# Designing a nanobody against a MarR family regulator

A methionine on one of the target's helices marks this site, with a glycine-bearing stretch of helix just beyond it. The target is a MarR family winged helix-turn-helix transcriptional regulator from Actinomycetes, and the binder is a nanobody. All structures and binding outcomes here are computed, not measured.

Target sequence: MPLDPVDALVQLSFVVQRAIATAGAAHDLSVVQVRMLGILRDREPGMLELGVHLGLDKSSVTGLVSRAEKRGLVRRSASPHDGRVVLVSLTAAGREVTERGEAEIRDRVFALTEHLTARQRAELTMLVGTIVGDESESGEREESGEREESGEREESGEREESGEREA

Starting binder: QVKLQESGGGLVQPGESLTLSCAVSVRSSSNLILGWYRQAPGKQREMVASINGEGDTIYLDSVKGRFTVSRDNTKNTVKLQMNSLKPEDTAIYYCNALIFGLFYAENYWGQGTQVTVSS

Folding the sequences together gives this model.
């Protein structure tokens, strides 16, 4: 009996999550630590902003950052715009670990698709893009620009999204 | 800094054609997925057509054979040729650009252009 789309997505998520966990464990990182470091590769968020991205409350994100800081992977610094805001960024060692972990994740996840043609991988990517677009959560709030003056919304994942996600 | 601006919407009769166009301003990789979504009153926004940098396409089943998405990377435009239009194609059509990596996905949306099919 063939899988329906729900079964397919759930099974794929388990396989992908296992690949991420395996790559993280090779560097003594939990899945949530891998997620944090991945966000920090491209951004230097404030502590509260980081908590929102990770779905963690303030005490949990503070603990996570403190443990990574003790390992020399991240550092905290004062925001140049507001000295009360604490930014989080990667150290050189943290960047190296993050890049190696991301490369390992890419290799493991790509290998899951090795029996697909390049065209099939392109179609999968485009279909997944349709699913993971944040239109139902964030895009509605940003669709016309009426939200421009609010500027700081973080809806469920975001009230804040779409207009200005930095890459 | 991705900006999207649609054009080409309007009012047409069933069976007629329209071409939507979207000017896309990009700052980085050519690995954007570009596309068209539509939203009819009271319905969820749905993907109509999508195209990647290599020219691979996907389509909503109900528009296959009638709509064609195309992309001109030198002009940074994406177009939707809509043939054999039906009243159920009436919607606001949005241009979309998607960039995503392992730990983030970013959608950029145009303002939308109205397409109305009536007799």
């Amino acid at each position: 009996m063939p899988l329906d789309p729900v079964d397919a997505l759930v099974q794929l998520s388990f396989v992908v999550q296992r690949a991420i966990a395996t790559a993280g464990a090779a560097h003594d990182l939990s899945v949530v630590q891998v997620r944090m470091l991945g966000i920090l590769r491209d951004r230097e968020p404030g502590m509260l902003e980081l908590g929102v991205h990770l779905g963690l409350d303030k005490s949990s994100v503070t603990g996570l950052v403190s443990r990574a800081e003790k390992r020399g992977l991240v550092r905290r610094s004062a925001s140049p715009h507001d000295g009360r805001v604490v930014l989080v960024s990667l150290t050189a060692a943290g960047r190296e670990v993050t890049e190696r972990g991301e490369a390992e994740i890419r290799d493991r996840v790509f290998a899951l698709t090795e029996h697909l043609t390049a065209r099939q991988r392109a179609e999968l990517t485009m279909l997944v893009g349709t699913i993971v677009g944040d239109e139902s959560e964030s895009g509605e709030r940003e669709e016309s620009g009426e939200r421009e003056e609010s500027g700081e919304r973080e809806e469920s994942g975001e009230r804040e999204e779409s207009g200005e996600r930095e890459a | 800094q991705v900006k999207l601006q649609e054009s080409g919407g309007g009012l047409v009769q069933p069976g007629e054609s329209l071409t939507l166009s979207c000017a896309v301003s990009v700052r980085s990789s050519s690995n954007l997925i570009l596309g068209w979504y539509r939203q009819a009153p009271g319905k969820q926004r749905e993907m109509v057509a999508s195209i990647n940098g290599e020219g691979d396409t996907i389509y909503l089943d109900s528009v296959k054979g009638r709509f064609t998405v195309s992309r001109d990377n030198t002009k940074n435009t994406v177009k939707l040729q809509m043939n054999s239009l039906k009243p159920e194609d009436t919607a606001i059509y949005y241009c979309n650009a998607l960039i995503f990596g392992l730990f983030y996905a970013e959608n950029y949306w145009g303002q939308g252009t109205q397409v109305t099919v009536s007799s």

Numbering runs sequentially along each chain, without an antibody scheme. Initially, the binder's CDR2 rests on target Met126 and Ala122, framework Met47 meets Thr130, and CDR3 reaches from that helix toward target Val34 and Ile105. Each design mutates the running best.

## I58L/N107T

Binder Ile58 packs on target Met126, and binder Asn107 on Gly133. The variant is a keeper, predicted to bind better, and becomes the running best. In a shifted pose, Leu58 also reaches target Leu127, Thr107 hydrogen-bonds to Ser136 and the Gly133 backbone, and binder Arg45 forms a salt bridge with Glu137. Either mutation could be responsible.

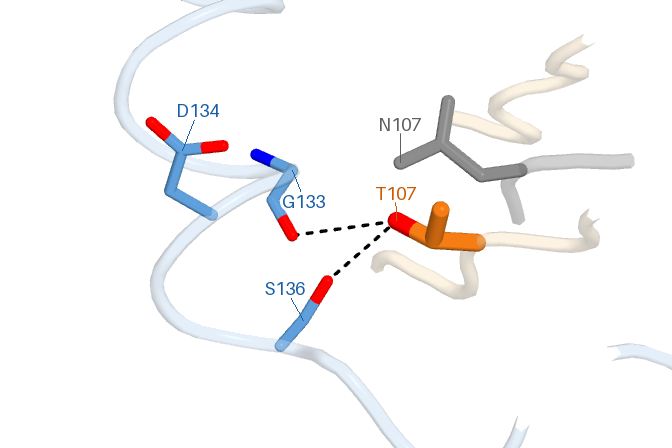
N107T beside target Gly133, Asp134 and Ser136, with the old side chain gray, the new one orange and target residues blue. The close-ups each come from a single predicted structure, whose polar contacts are dashed; some don't hold up in repeat predictions, and the text doesn't count them.

## L98A/F103Y

Binder Leu98 lies on target Gly129, and binder Phe103 on Val34, Arg35 and Gly38. This design underperforms the running best in predicted binding. The pose shifts, and Tyr103 keeps those partners while Ala98 has no stable contact. Alanine is probably too short to reach a glycine surface, though the added hydroxyl may also cost something.

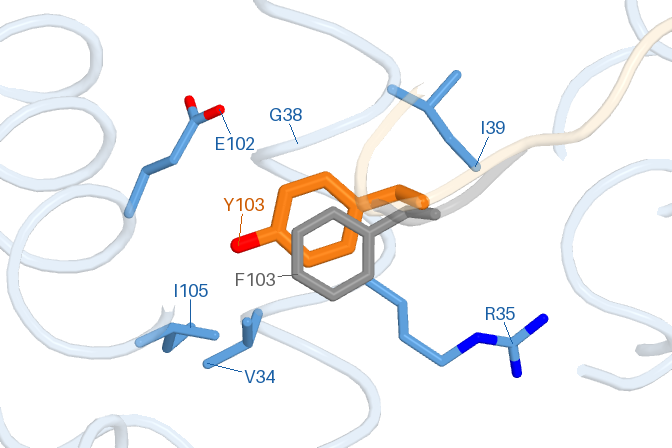
F103Y near target Val34, Arg35 and Gly38.

## L58G/L102F

Binder Leu58 covers target Met126 and Leu127, while binder Leu102 packs on Glu102, Ile105 and Arg106. Predicted affinity falls sharply, and no reliable pose emerges. Glycine removes a hydrophobic side chain and phenylalanine may crowd its neighbors, but the effects cannot be separated.

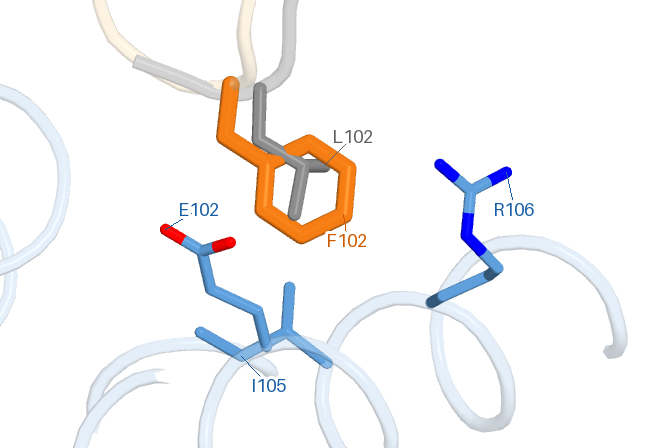
L102F near target Glu102, Ile105 and Arg106.

## L58M/E106Y

Binder Leu58 sits on target Met126 and Leu127, and binder Glu106 forms a salt bridge with Arg43. With these mutations, the binder is expected to hold about as firmly, so the running best stands. Met58 keeps both partners. In a shifted pose, Tyr106 hydrogen-bonds to target Arg43 and packs on Glu137 and Gly139, while binder Thr107 gains backbone bonds to that loop. Binder Arg45 loses its salt bridge, so gains and losses may cancel.

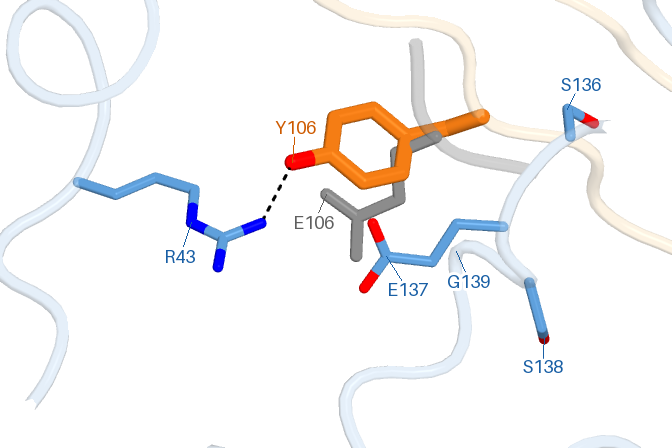
E106Y near target Arg43, Glu137 and Gly139.

## S50Y/L58P

Binder Ser50 only grazes target Met126, which binder Leu58 covers along with Leu127. Predicted binding deteriorates badly, and the binder cannot be placed with confidence. Tyrosine may be too large here, or proline may distort the CDR2 strand.

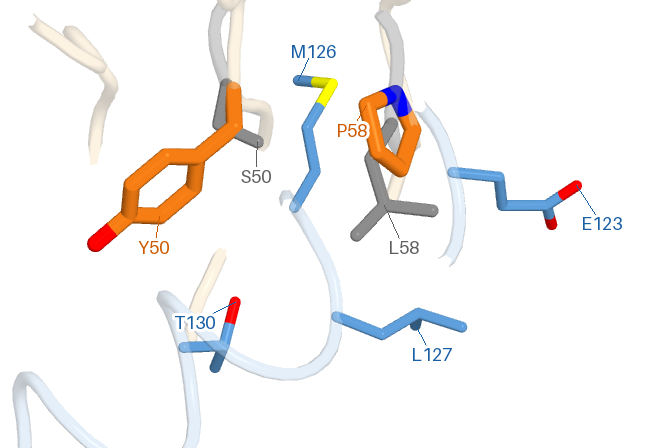
S50Y/L58P laid onto the earlier design's pose, near target Met126 and Leu127.

## L58V/L102A

Binder Leu58 touches target Met126 and Leu127; binder Leu102 touches Glu102, Ile105 and Arg106. This variant is dropped, with weaker predicted binding. Val58 reaches only Met126, and Ala102 makes no lasting contact. Shortening both side chains probably leaves nonpolar surface uncovered.

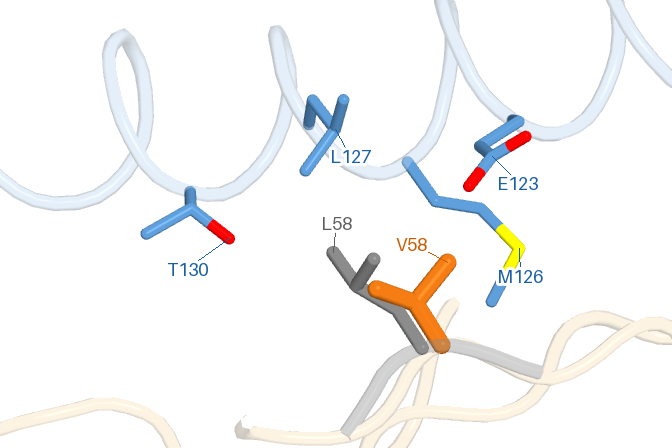
L58V near target Met126 and Leu127.

## L58D/F103S

Binder Leu58 rests on target Met126 and Leu127, and binder Phe103 on Val34, Arg35 and Gly38. The design falls far below the running best in modelled binding, with no dependable pose. Both mutations put polar groups against largely nonpolar patches, where shedding water is likely costly.

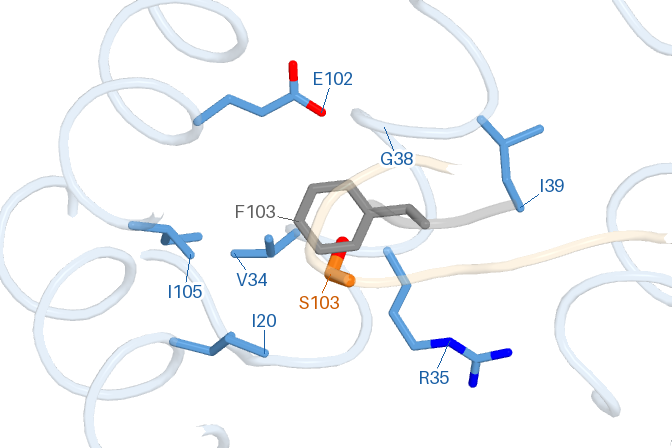
F103S near target Val34, Arg35 and Gly38.

## F100L/F103L

Binder Phe100 now lies on target Gly129, and binder Phe103 on Val34, Arg35 and Gly38. Predicted affinity increases, making this the running best. Leu100 packs on target Val132, and Leu103 on Val34, Gly38 and Glu102, although binder Leu102 loses Arg106. Smaller, flexible hydrophobic side chains may fit these helices better than rings, but neither mutation is tested alone.

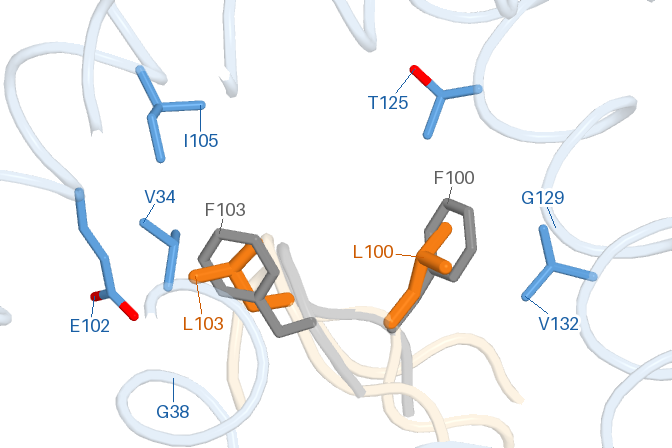
F100L/F103L near target Val34, Gly38, Glu102 and Val132.

## L100Y/T107G

Binder Leu100 packs on target Val132, and binder Thr107 hydrogen-bonds to the Gly133 backbone. With these mutations, the binder is expected to hold far less firmly. Tyr100 finds no stable partner, Gly107 bonds through its backbone to target Ser136 instead, and binder Ile33 leaves Met126. These losses apparently outweigh new packing of binder Leu98 on Val132 and binder Glu106 on His53.

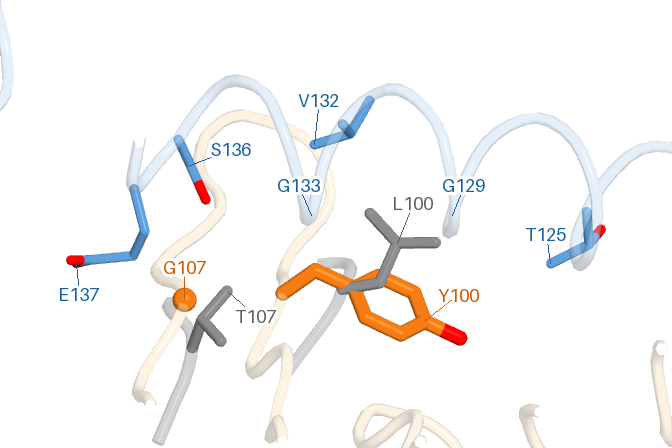
L100Y/T107G near target Val132, Gly133 and Ser136.

## L100F/Y104A

Binder Leu100 meets target Val132, while binder Tyr104 packs against and hydrogen-bonds to Arg43. Computed binding weakens greatly. The pose shifts, and Phe100 packs on target Thr125, Val128 and Val132, but Ala104 merely brushes Ile39. Since earlier designs tolerate Phe100, losing the tyrosine is the likelier cause.

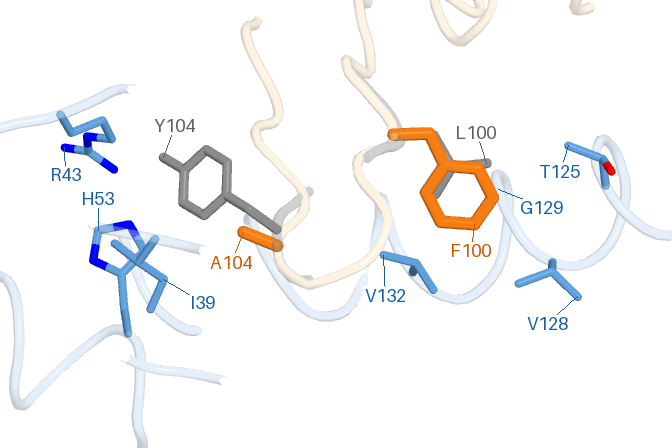
L100F/Y104A near target Ile39, Arg43, Thr125 and Val132.

## I33P/Y108A

Binder Ile33 packs on target Met126; binder Tyr108 has no consistent target contact. The variant is discarded, predicted to bind far worse and lacking a trustworthy pose. Proline may disturb the backbone facing Met126, or Tyr108 may support the nanobody's own structure.

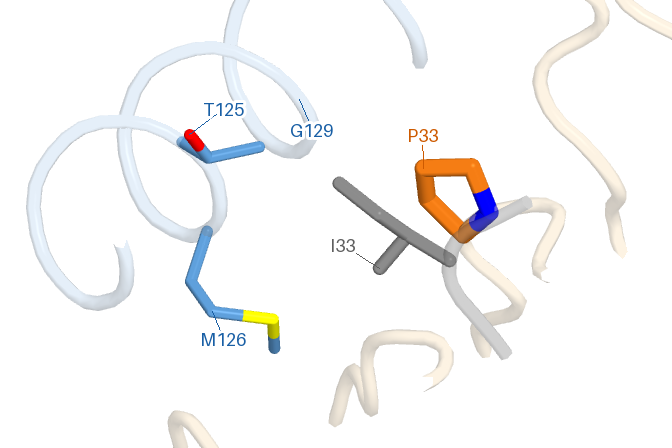
I33P near target Thr125, Met126 and Gly129.

## D56I/L98N

Binder Asp56 touches target Ala122, and binder Leu98 spans Gly129 and Gly133. This design trails the running best by a wide margin in predicted binding. Ile56 still meets Ala122, while Asn98 hydrogen-bonds to the Gly129 backbone. The pose shifts, binder Thr107 packs on Gly133, and binder Tyr104 loses its packing on Arg43. A polar bond may be a poor substitute for leucine's cover, though Ile56 could contribute.

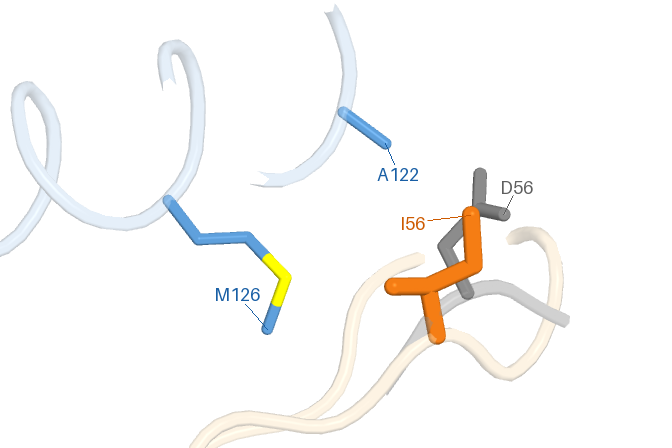
D56I near target Ala122 and Met126.

## N52S/T107S

Binder Asn52 packs on target Met126, and binder Thr107 bonds to the Gly133 backbone. Modelled affinity rises, and this becomes the running best. Ser52 keeps Met126. Ser107 retains the hydrogen bond, packs on Gly133 and adds backbone bonds to target Ser136 and Ser138. Removing threonine's methyl may let the chains approach more closely, although Ser52 may share the credit.

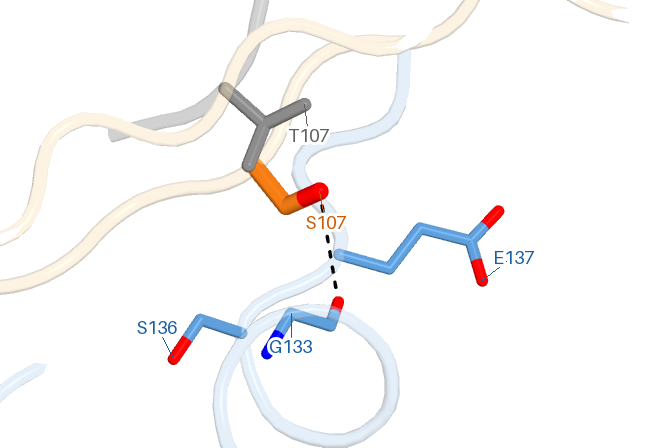
T107S near target Gly133, Ser136 and Glu137.

## L98E/Y104K

Binder Leu98 covers target Gly129 and Gly133. Binder Tyr104 packs on Ile39, Arg43 and His53, and hydrogen-bonds to Arg43. With these mutations, the binder is predicted to hold much less firmly, and its placement is uncertain. Glutamate would bring charge against uncharged helix, and lysine could repel Arg43.

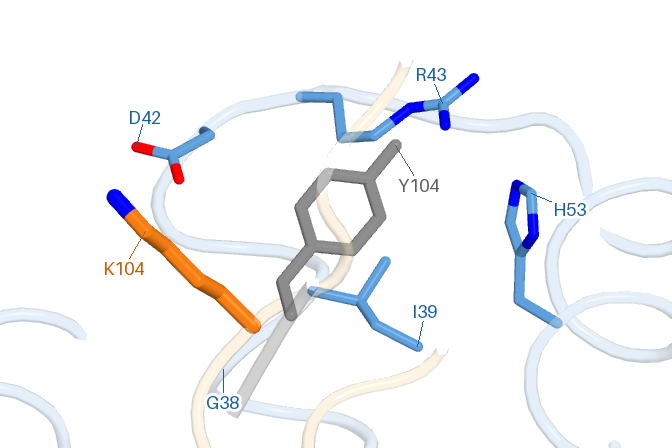
Y104K near target Ile39, Arg43 and His53.

## S29G/S107N

Binder Ser29 makes no persistent target contact, while binder Ser107 engages Gly133, Ser136 and Ser138. Predicted binding declines, so the running best stands. Gly29 also stays off the target. Asn107 keeps the Gly133 bond and packs on Gly133 and Ser136, but the backbone bonds to the loop disappear. Its bulk may hold the chains apart, though a looser CDR1 could also matter.

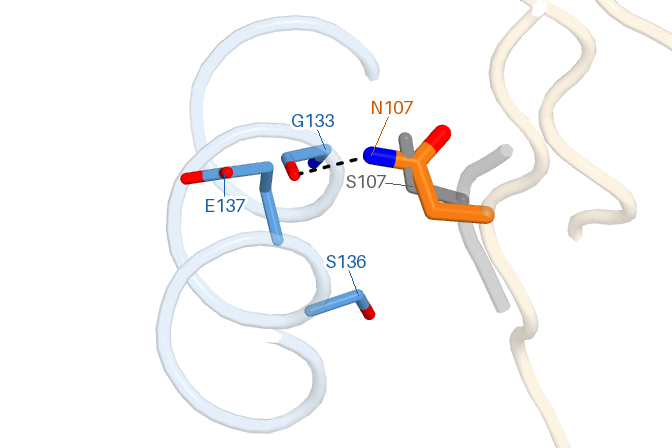
S107N near target Gly133, Ser136 and Glu137.

## What this target wants

The best design carries N52S/I58L/F100L/F103L/N107S. It has a confidently modelled interface and is predicted to bind far better than the start.

Final binder: QVKLQESGGGLVQPGESLTLSCAVSVRSSSNLILGWYRQAPGKQREMVASISGEGDTLYLDSVKGRFTVSRDNTKNTVKLQMNSLKPEDTAIYYCNALILGLLYAESYWGQGTQVTVSS

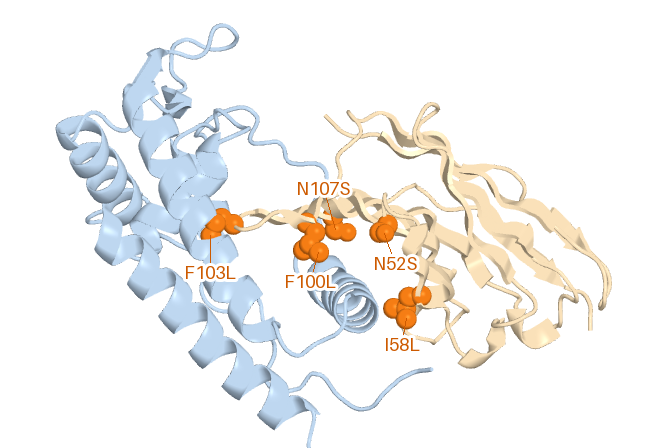
The final complex, target pale blue and binder pale orange, with side chains that differ from the start as orange spheres.

Because mutations come in pairs, individual preferences remain inferences. The predictions favor hydrophobic cover around target Met126, supplied by binder Ile33 and Leu58 alongside a small Ser52; methionine at 58 also appears acceptable. Binder Met47 and Asp56 flank this patch at target Thr130 and Ala122.

In CDR3, they favor leucines: binder 98 over target Gly129 and Gly133, 100 on Val132, 102 on Ile105, and 103 on Val34 and Gly38. Binder Tyr104 offers a ring and a hydrogen bond to target Arg43. At binder 107, a small hydroxyl side chain suits the Gly133 backbone and the following loop.

The predictions argue against shortening these leucines, placing polar or charged groups at binder 58, 98 or 103, replacing Tyr104 with alanine or lysine, and introducing proline beside target Met126.